Client: The target is plastocyanin: MDETLSKDHEVLIEDFEFKPATLQISVGDTVTWINMDSAAHTATSSDEGFDSGSLSKGESFSFTFEEEGIFGYICTFHPYMEGEITVEA

The starting minibinder is: SAAALRAAFRRFLRRNRRVIRRRLAELFPPDAGDAIIEAMRPLDISDDAEIEALKEFLGRRFGYKDPAAGEEFLHDFFYGTRARLARRLARQ

Computed backbone of the complex, before any changes:
């Protein structure tokens, strides 16, 4: 019963970093990326799972993870910005 | 070390190849991305002269859609990636 409740998590995009860079969540949880930088950024998965598109300062993108796994992602404008979401059952 | 940085760069290219290729298709002709990434693999990213030579070669060999934007991206990409990988290695 309690295991069916989804949780929301935040990743801040600030100083050309994903904060936190690594995040562990449960299946069904939602992650919201919020761009705090003046530069535009994306959160784009390496495996075609999700793509925020361009986020200007203050814009956000949310994605609900329905499968367990390890999902790496980068900013397409600044590929050295790497993040990872680990999804557990 | 330069060897550790070269290895880290090759691993970085391998794990992010799909997304990097997508970005390169916006900056170069769409079919060039894999060839460009393969040209990057042997780069000694610790060496500024090699970075600058590769940037010039890629622009000449494959042709930027927009030279200013393409050169700006490659500059930030190589030097930004080097800085981030070097910081990561220093923590180990």
């Amino acid at each position: 019963m309690d295991e069916t409740l989804s949780k929301d998590h935040e990743v801040l995009i600030e100083d050309f970093e994903f904060k936190p860079a690594t995040l562990q969540i449960s299946v069904g949880d939602t992650v919201t990326w919020i761009n705090m930088d003046s530069a535009a950024h994306t959160a784009t998965s390496s495996d075609e799972g999700f793509d925020s598109g361009s986020l200007s300062k203050g814009e956000s993108f949310s994605f609900t993870f329905e499968e367990e796994g390890i999902f790496g992602y980068i900013c397409t404008f600044h590929p050295y910005m790497e993040g990872e979401i680990t999804v557990e059952a | 070390s330069a060897a550790a940085l070269r290895a880290a760069f090759r691993r970085f290219l391998r794990r992010n190849r799909r997304v990097i290729r997508r970005r390169l298709a916006e900056l170069f002709p769409p079919d060039a991305g894999d060839a460009i990434i393969e040209a990057m693999r042997p780069l000694d990213i610790s060496d500024d002269a090699e970075i600058e030579a590769l940037k010039e070669f890629l622009g000449r060999r494959f042709g930027y859609k927009d030279p200013a934007a393409g050169e700006e991206f490659l500059h930030d990409f190589f030097y930004g990636t080097r800085a981030r990988l070097a910081r990561r290695l220093a923590r180990q």

Consultant: Every structure and outcome discussed here is computed rather than measured.

Client: Does the binder's R18→K mutant enhance binding to the target?

Consultant: No, it sharply reduces predicted binding. R18, in the binder's first helix, lies against target E48 and forms a salt bridge with it. Lysine keeps both interactions, so the contacts don't explain the drop. The starting design remains the current lead.

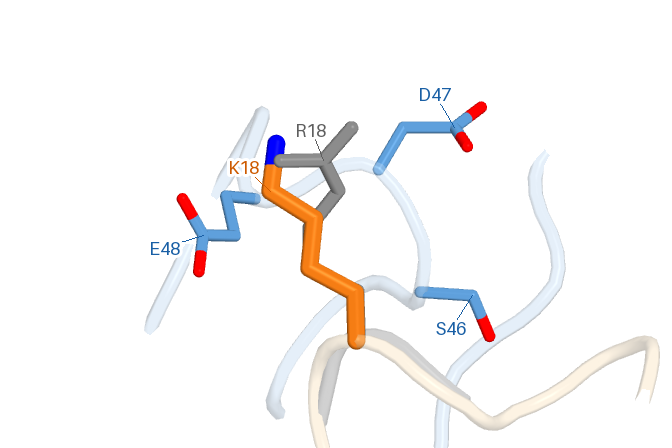
R18→K near target S46, D47 and E48, with the old side chain gray, the new one orange and target residues blue. In every panel, a dashed line is a polar contact in that particular model; some don't hold up in repeat predictions, and the text doesn't count them.

Client: Does D76→N weaken or strengthen binding?

Consultant: It weakens predicted binding greatly. Binder D76, in the fourth helix, rests against target Y80 and hydrogen-bonds to it. Asparagine is similar in shape but uncharged, and in these surroundings it yields no reliable model of the complex.

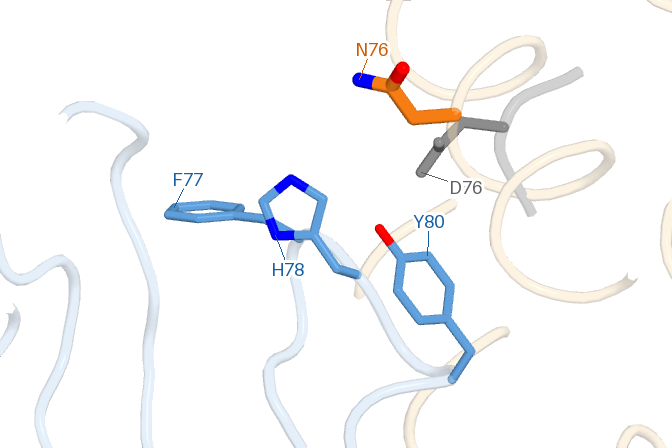
D76→N beside target F77, H78 and Y80.

Client: Where does a mutant with R18→Y, D76→M and T81→Y land relative to the current lead?

Consultant: Far below it in the predictions, with no dependable placement. The swaps remove the charge that paired with target E48, replace a hydrogen-bonding partner of target Y80, and add bulk where binder T81 only grazed that tyrosine. Any of these could contribute.

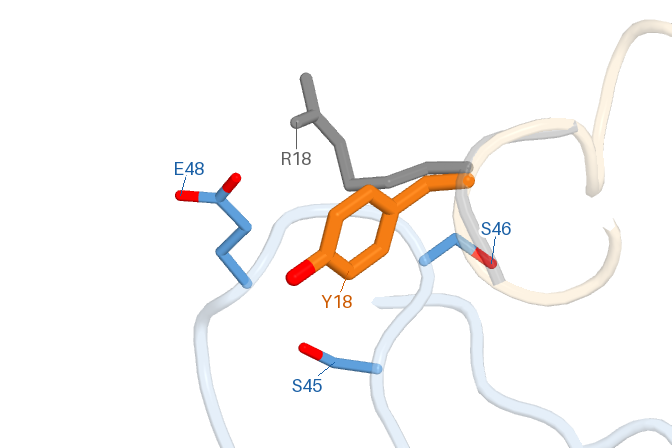
R18→Y laid onto the earlier design's pose, near target S45, S46 and E48.

Client: How would F73→Y, D76→P and R88→E change the interaction?

Consultant: They are predicted to weaken it severely, leaving the binding arrangement uncertain. Binder F73 sat against target P79, and R88 paired with target E82. Glutamate could repel E82, and proline could distort the fourth helix, but the three effects can't be separated.

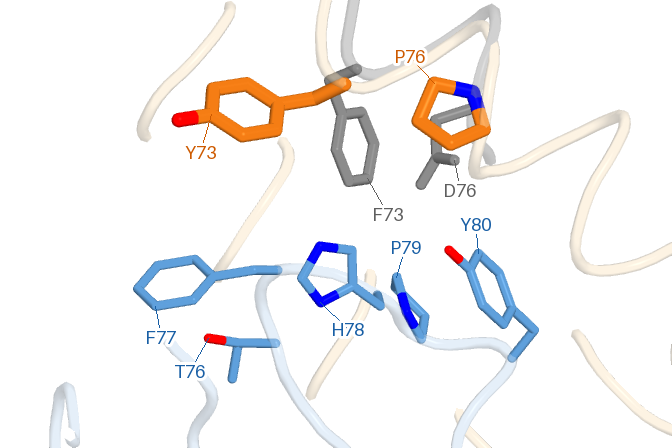
D76→P and F73→Y laid onto the earlier design's pose, near target F77, P79 and Y80.

Client: In your view, is F77→Y a gain or a loss?

Consultant: Seemingly a large loss, as modelled. Binder F77 presses against target P79, and the tyrosine version finds no trustworthy fit. Perhaps this nonpolar contact has little room for an added hydroxyl.

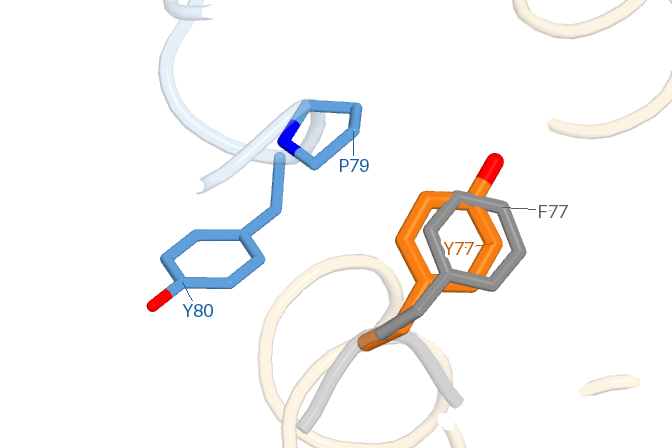
Binder F77→Y beside target P79 and Y80.

Client: Are N16→Y and F73→L bad news for binding?

Consultant: Yes, predicted binding suffers badly, and the docking becomes uncertain. Binder N16, in the first helix, hydrogen-bonded to target S46 and E82 while touching I74. Tyrosine may be too large to repeat that, and leucine removes a ring from beside target P79.

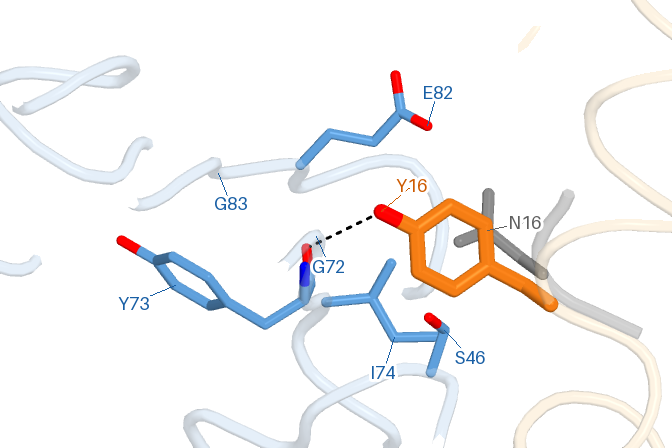
N16→Y near target S46, I74 and E82.

Client: Does R23→N enhance binding?

Consultant: No, it is expected to reduce binding greatly. Binder R23 reaches from the first helix to target F77. Asparagine may lack the reach and charge that suit this spot, though no reliable complex emerges to show it.

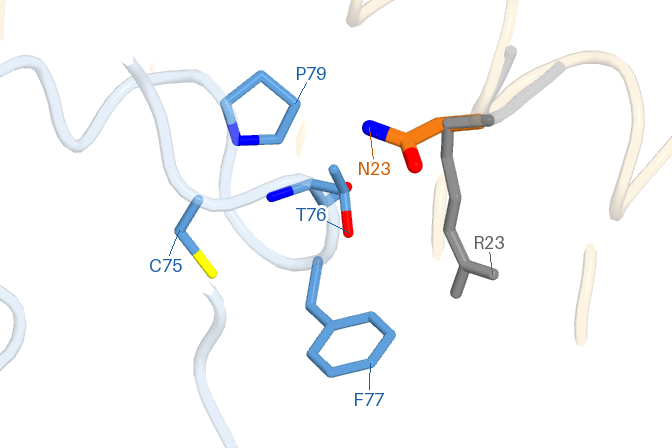
R23→N laid onto the earlier design's pose, near target T76, F77 and P79.

Client: Do R18→K and E71→Q weaken or strengthen binding?

Consultant: They weaken it heavily in the predictions. This time the binder's lysine only brushes target S46 and E48, with no salt bridge. Binder position 71 has no lasting target contact either way. Since R18→K also lost alone, it is the likelier cause.

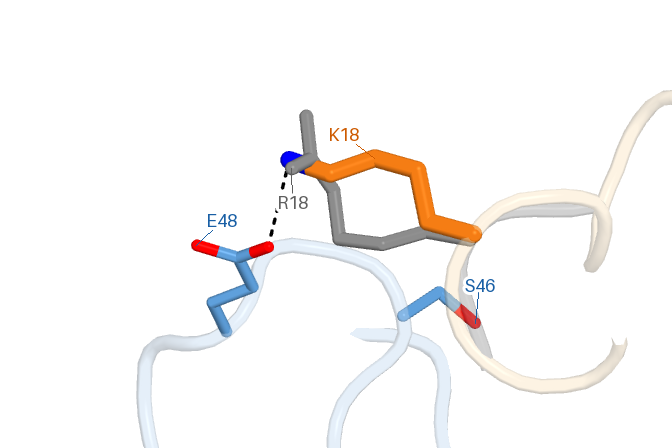
R18→K near target S46 and E48.

Client: Where does F12→K with F73→W land?

Consultant: Below the current lead, as computed. Binder F12, in the first helix, covered target P79, Y80 and E82. Lysine instead hydrogen-bonds to the P79 backbone and forms a salt bridge with E82. Tryptophan stays against P79 and bonds to the target's T76 backbone, while binder D76 loses its bond to Y80. The new polar links apparently don't repay what is lost.

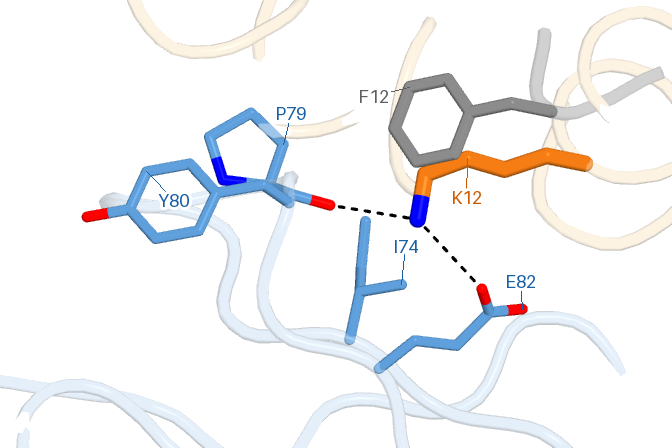
F12→K near target P79, Y80 and E82.

Client: How would G80→K change the interaction?

Consultant: It would strengthen it, the predictions say, and this mutant becomes the current lead. Binder G80, in the fourth helix, hardly reached target Y80, whereas lysine lies against it. Elsewhere, binder R18 gains a hydrogen bond to the target's S45 backbone, and R15 loses its salt bridge with target E82. Lysine's long stem plausibly covers the ring, and it also suits a helix better than glycine.

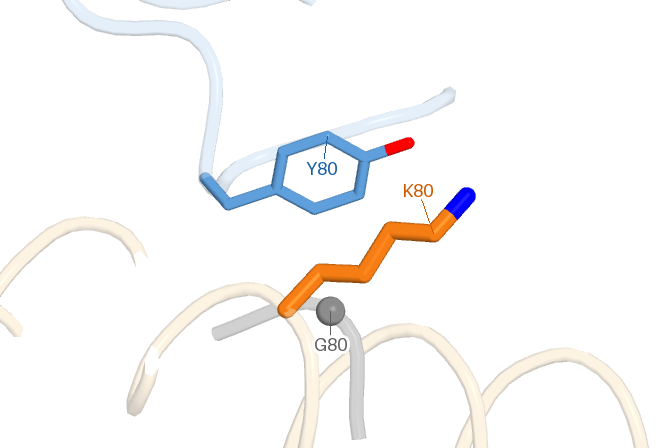
G80→K beside target Y80.

Client: Is R23→L with K80→L a gain or a loss?

Consultant: Seemingly a large loss in predicted binding. Binder R23 touches target T76 in the current lead, and leucine touches both T76 and P79. L80 still meets target Y80. Binder V19 gains contact with target S46 and R15 regains E82, but F12 leaves P79 and Y80, and N16 loses its S46 bond. Shedding two positive charges may hurt against this acidic target.

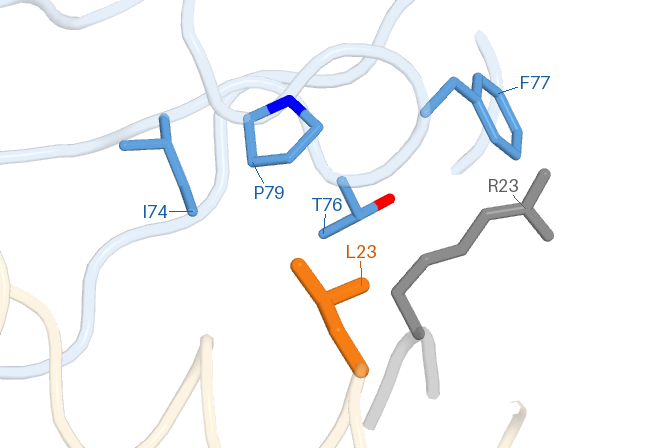
R23→L near target T76, F77 and P79.

Client: Are N16→M and R87→K bad news?

Consultant: Yes, modelled binding falls steeply, with no convincing fit. Methionine can't reproduce binder N16's hydrogen bonds to target S46 and E82. Lysine keeps the charge R87 used to pair with target E17, so I suspect the methionine more, though neither is isolated.

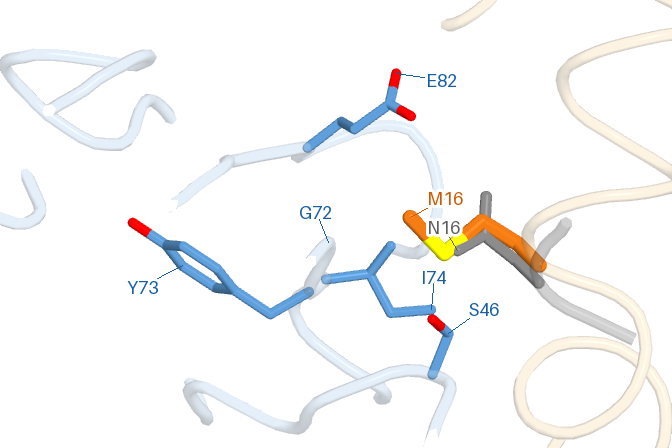
N16→M near target S46, I74 and E82.

Client: Does a mutant with E50→A, D76→N and F77→V enhance binding?

Consultant: Yes, it enhances predicted binding, and all three swaps enter the current lead. Binder N76 stays against target Y80 but hydrogen-bonds to the target's F77 backbone instead, as an amide can and a charged carboxylate cannot. Binder V77 only skims target P79, and position 50, in the third helix, makes no stable target contact. Binder R18 and R23 pick up target D47 and F77 respectively, while F12 loses Y80 and R87 loses E17.

Client: Didn't D76→N lose earlier?

Consultant: It did, alone in the starting design. K80 or the accompanying swaps may let it settle differently, so the credit belongs to the combination.

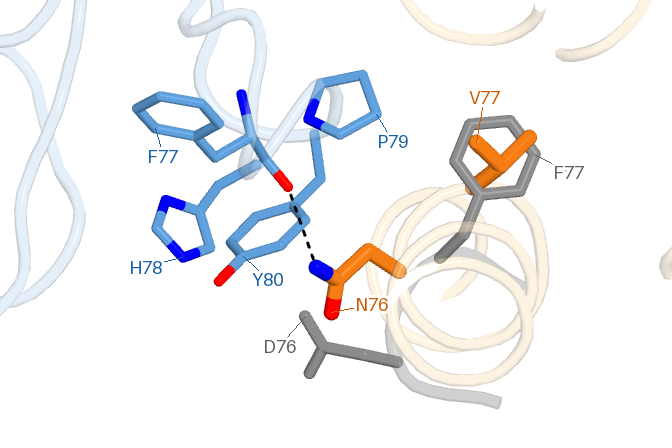
Binder D76→N and F77→V near target F77, P79 and Y80.

Client: Do N16→F, V19→A and K80→E weaken or strengthen binding?

Consultant: They weaken it, according to the model. The binder's new phenylalanine spreads over target S46, G72, Y73, I74 and E82 but gives up asparagine's hydrogen bonds. Alanine keeps target T44 and I74 while losing T76. Glutamate still meets target Y80, with the opposite charge. Broader contact at one position doesn't appear to offset the rest.

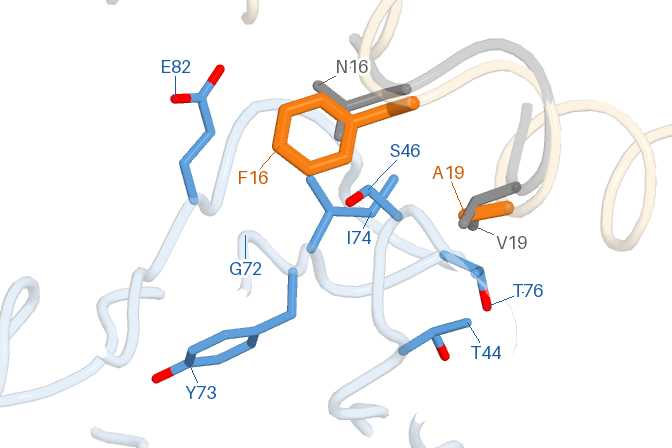
N16→F and V19→A near target T44, S46, I74, T76 and E82.

Client: Where do R18→H, R23→W and L85→F land?

Consultant: Far below the current lead, with no credible predicted complex. Binder R18 lay along target D47 and E48, R23 along T76 and F77, and L85 just grazed E82. Rigid rings may fit poorly where two flexible, positive side chains ran.

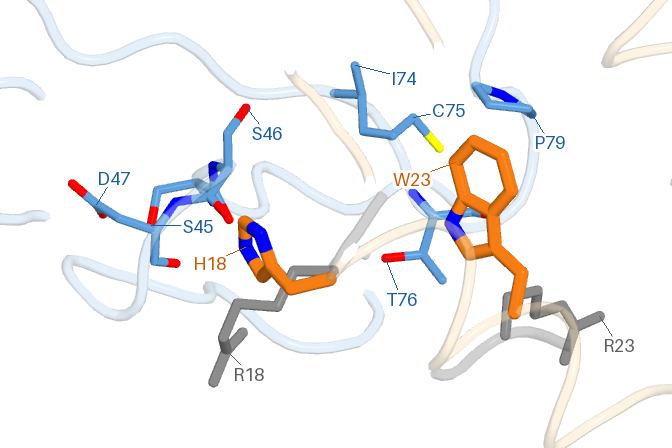
R18→H and R23→W laid onto the earlier design's pose, near target S46, D47, T76 and P79.

Client: How would N16→S, R18→K and N76→M change the interaction?

Consultant: They would likely weaken it greatly, and the modelled placement is unreliable. Serine may be too short to span target S46 and E82, lysine repeats an unfavorable swap beside E48, and methionine can't donate the hydrogen bond to the target's F77 backbone.

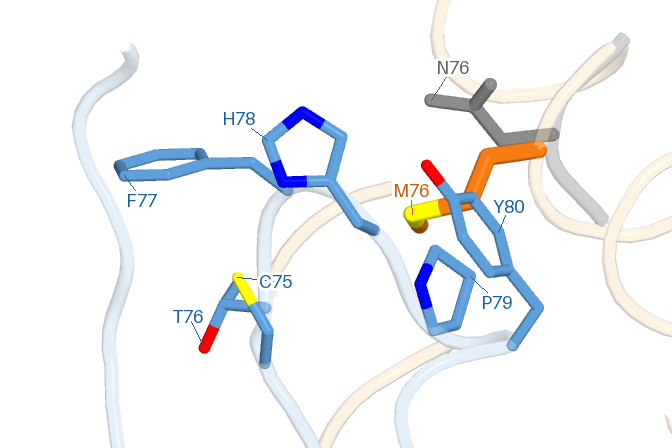
N76→M laid onto the earlier design's pose, near target F77, P79 and Y80.

Client: Is P67→E a gain or a loss?

Consultant: Seemingly neither; the prediction is a wash. Binder position 67, in the fourth helix, holds no consistent target contact with either residue, which probably explains the indifference. The current lead keeps proline.

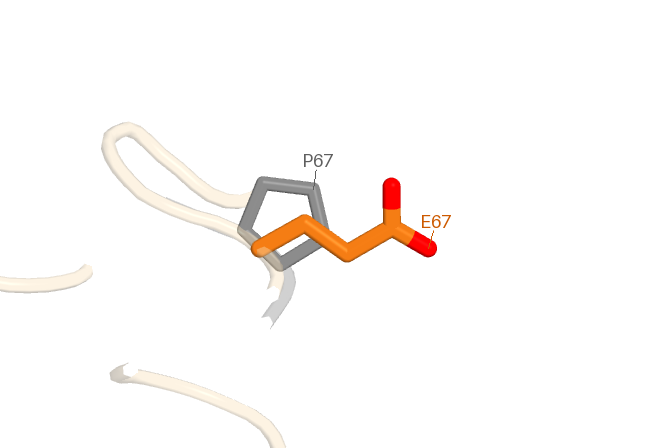
P67→E, with no target residue close enough to be drawn.

Client: Are R11→A and F73→Y bad news?

Consultant: No, good news: predicted binding rises, and both join the current lead. Binder Y73 sits against target P79 as phenylalanine did, and position 11, in the first helix, has no persistent target contact before or after. Binder R15 switches its salt bridge from target E84 to E82. That might help, but the contacts don't reveal which swap matters.

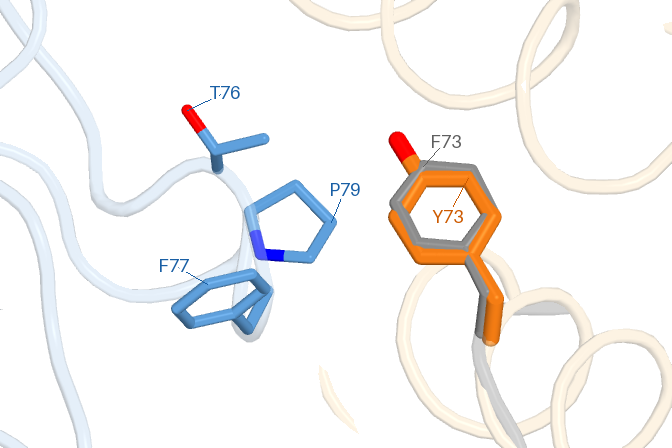
F73→Y near target T76, F77 and P79.

Client: Does R23→E with K80→V enhance binding?

Consultant: No, it cuts predicted binding drastically and leaves no dependable arrangement. Glutamate reverses the binder's charge beside target T76 and F77, while valine offers target Y80 a shorter, branched side chain that is less comfortable in a helix. Either could be responsible.

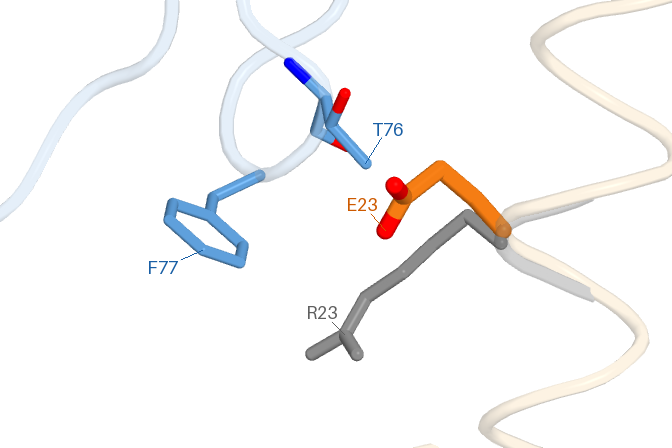
R23→E laid onto the earlier design's pose, near target T76 and F77.

Client: Which design is best overall?

Consultant: The one carrying R11→A, E50→A, F73→Y, D76→N, F77→V and G80→K. It is predicted to bind far better than the start, with a confidently modelled interface: SAAALRAAFRAFLRRNRRVIRRRLAELFPPDAGDAIIEAMRPLDISDDAAIEALKEFLGRRFGYKDPAAGEEYLHNVFYKTRARLARRLARQ

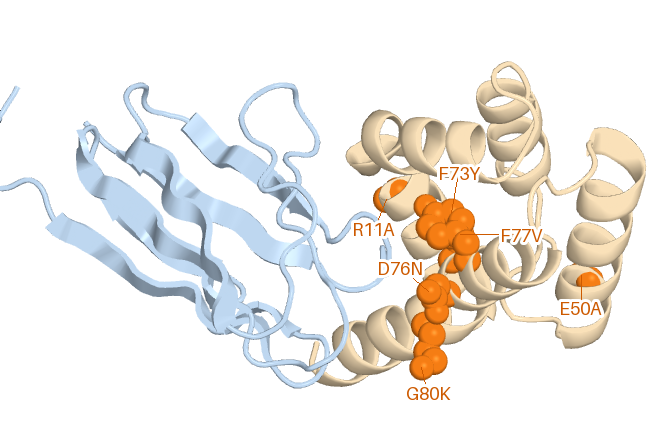
The whole final complex, with the target pale blue, the binder pale orange and side chains that differ from the start as orange spheres.

Client: What does this target want from a binder?

Consultant: The predictions favor two helices that cover the target's loop from T76 to Y80 and meet the surrounding acids with positive charges.

In the binder's first helix, they favor aromatic F12 against target P79 and E82, the small amide N16 bonding to S46 and E82, and nonpolar V19 against T44, I74 and T76. Arginine is preferred at binder 18, beside target S45, D47 and E48, and at 23, beside T76 and F77. Binder R15 and R22 form salt bridges with target E82 and D51, though neither was varied.

In the fourth helix, they favor an aromatic ring at 73 against target P79 and lysine at 80 along target Y80, the only swap that helped by itself. Binder N76 bonds to the target's F77 backbone, but it helped only together with V77 and A50, in a design already carrying K80. Binder R84 touches target Y80 and bonds to the F16 backbone, while R88 pairs with E82.

The predictions disfavor replacing binder R18, even with lysine, replacing R23, or putting tyrosine at 77. Mutants that changed N16 or K80 also all lost, although always with other swaps present. Extra contacts that come at the cost of existing hydrogen bonds or positive charges are best avoided.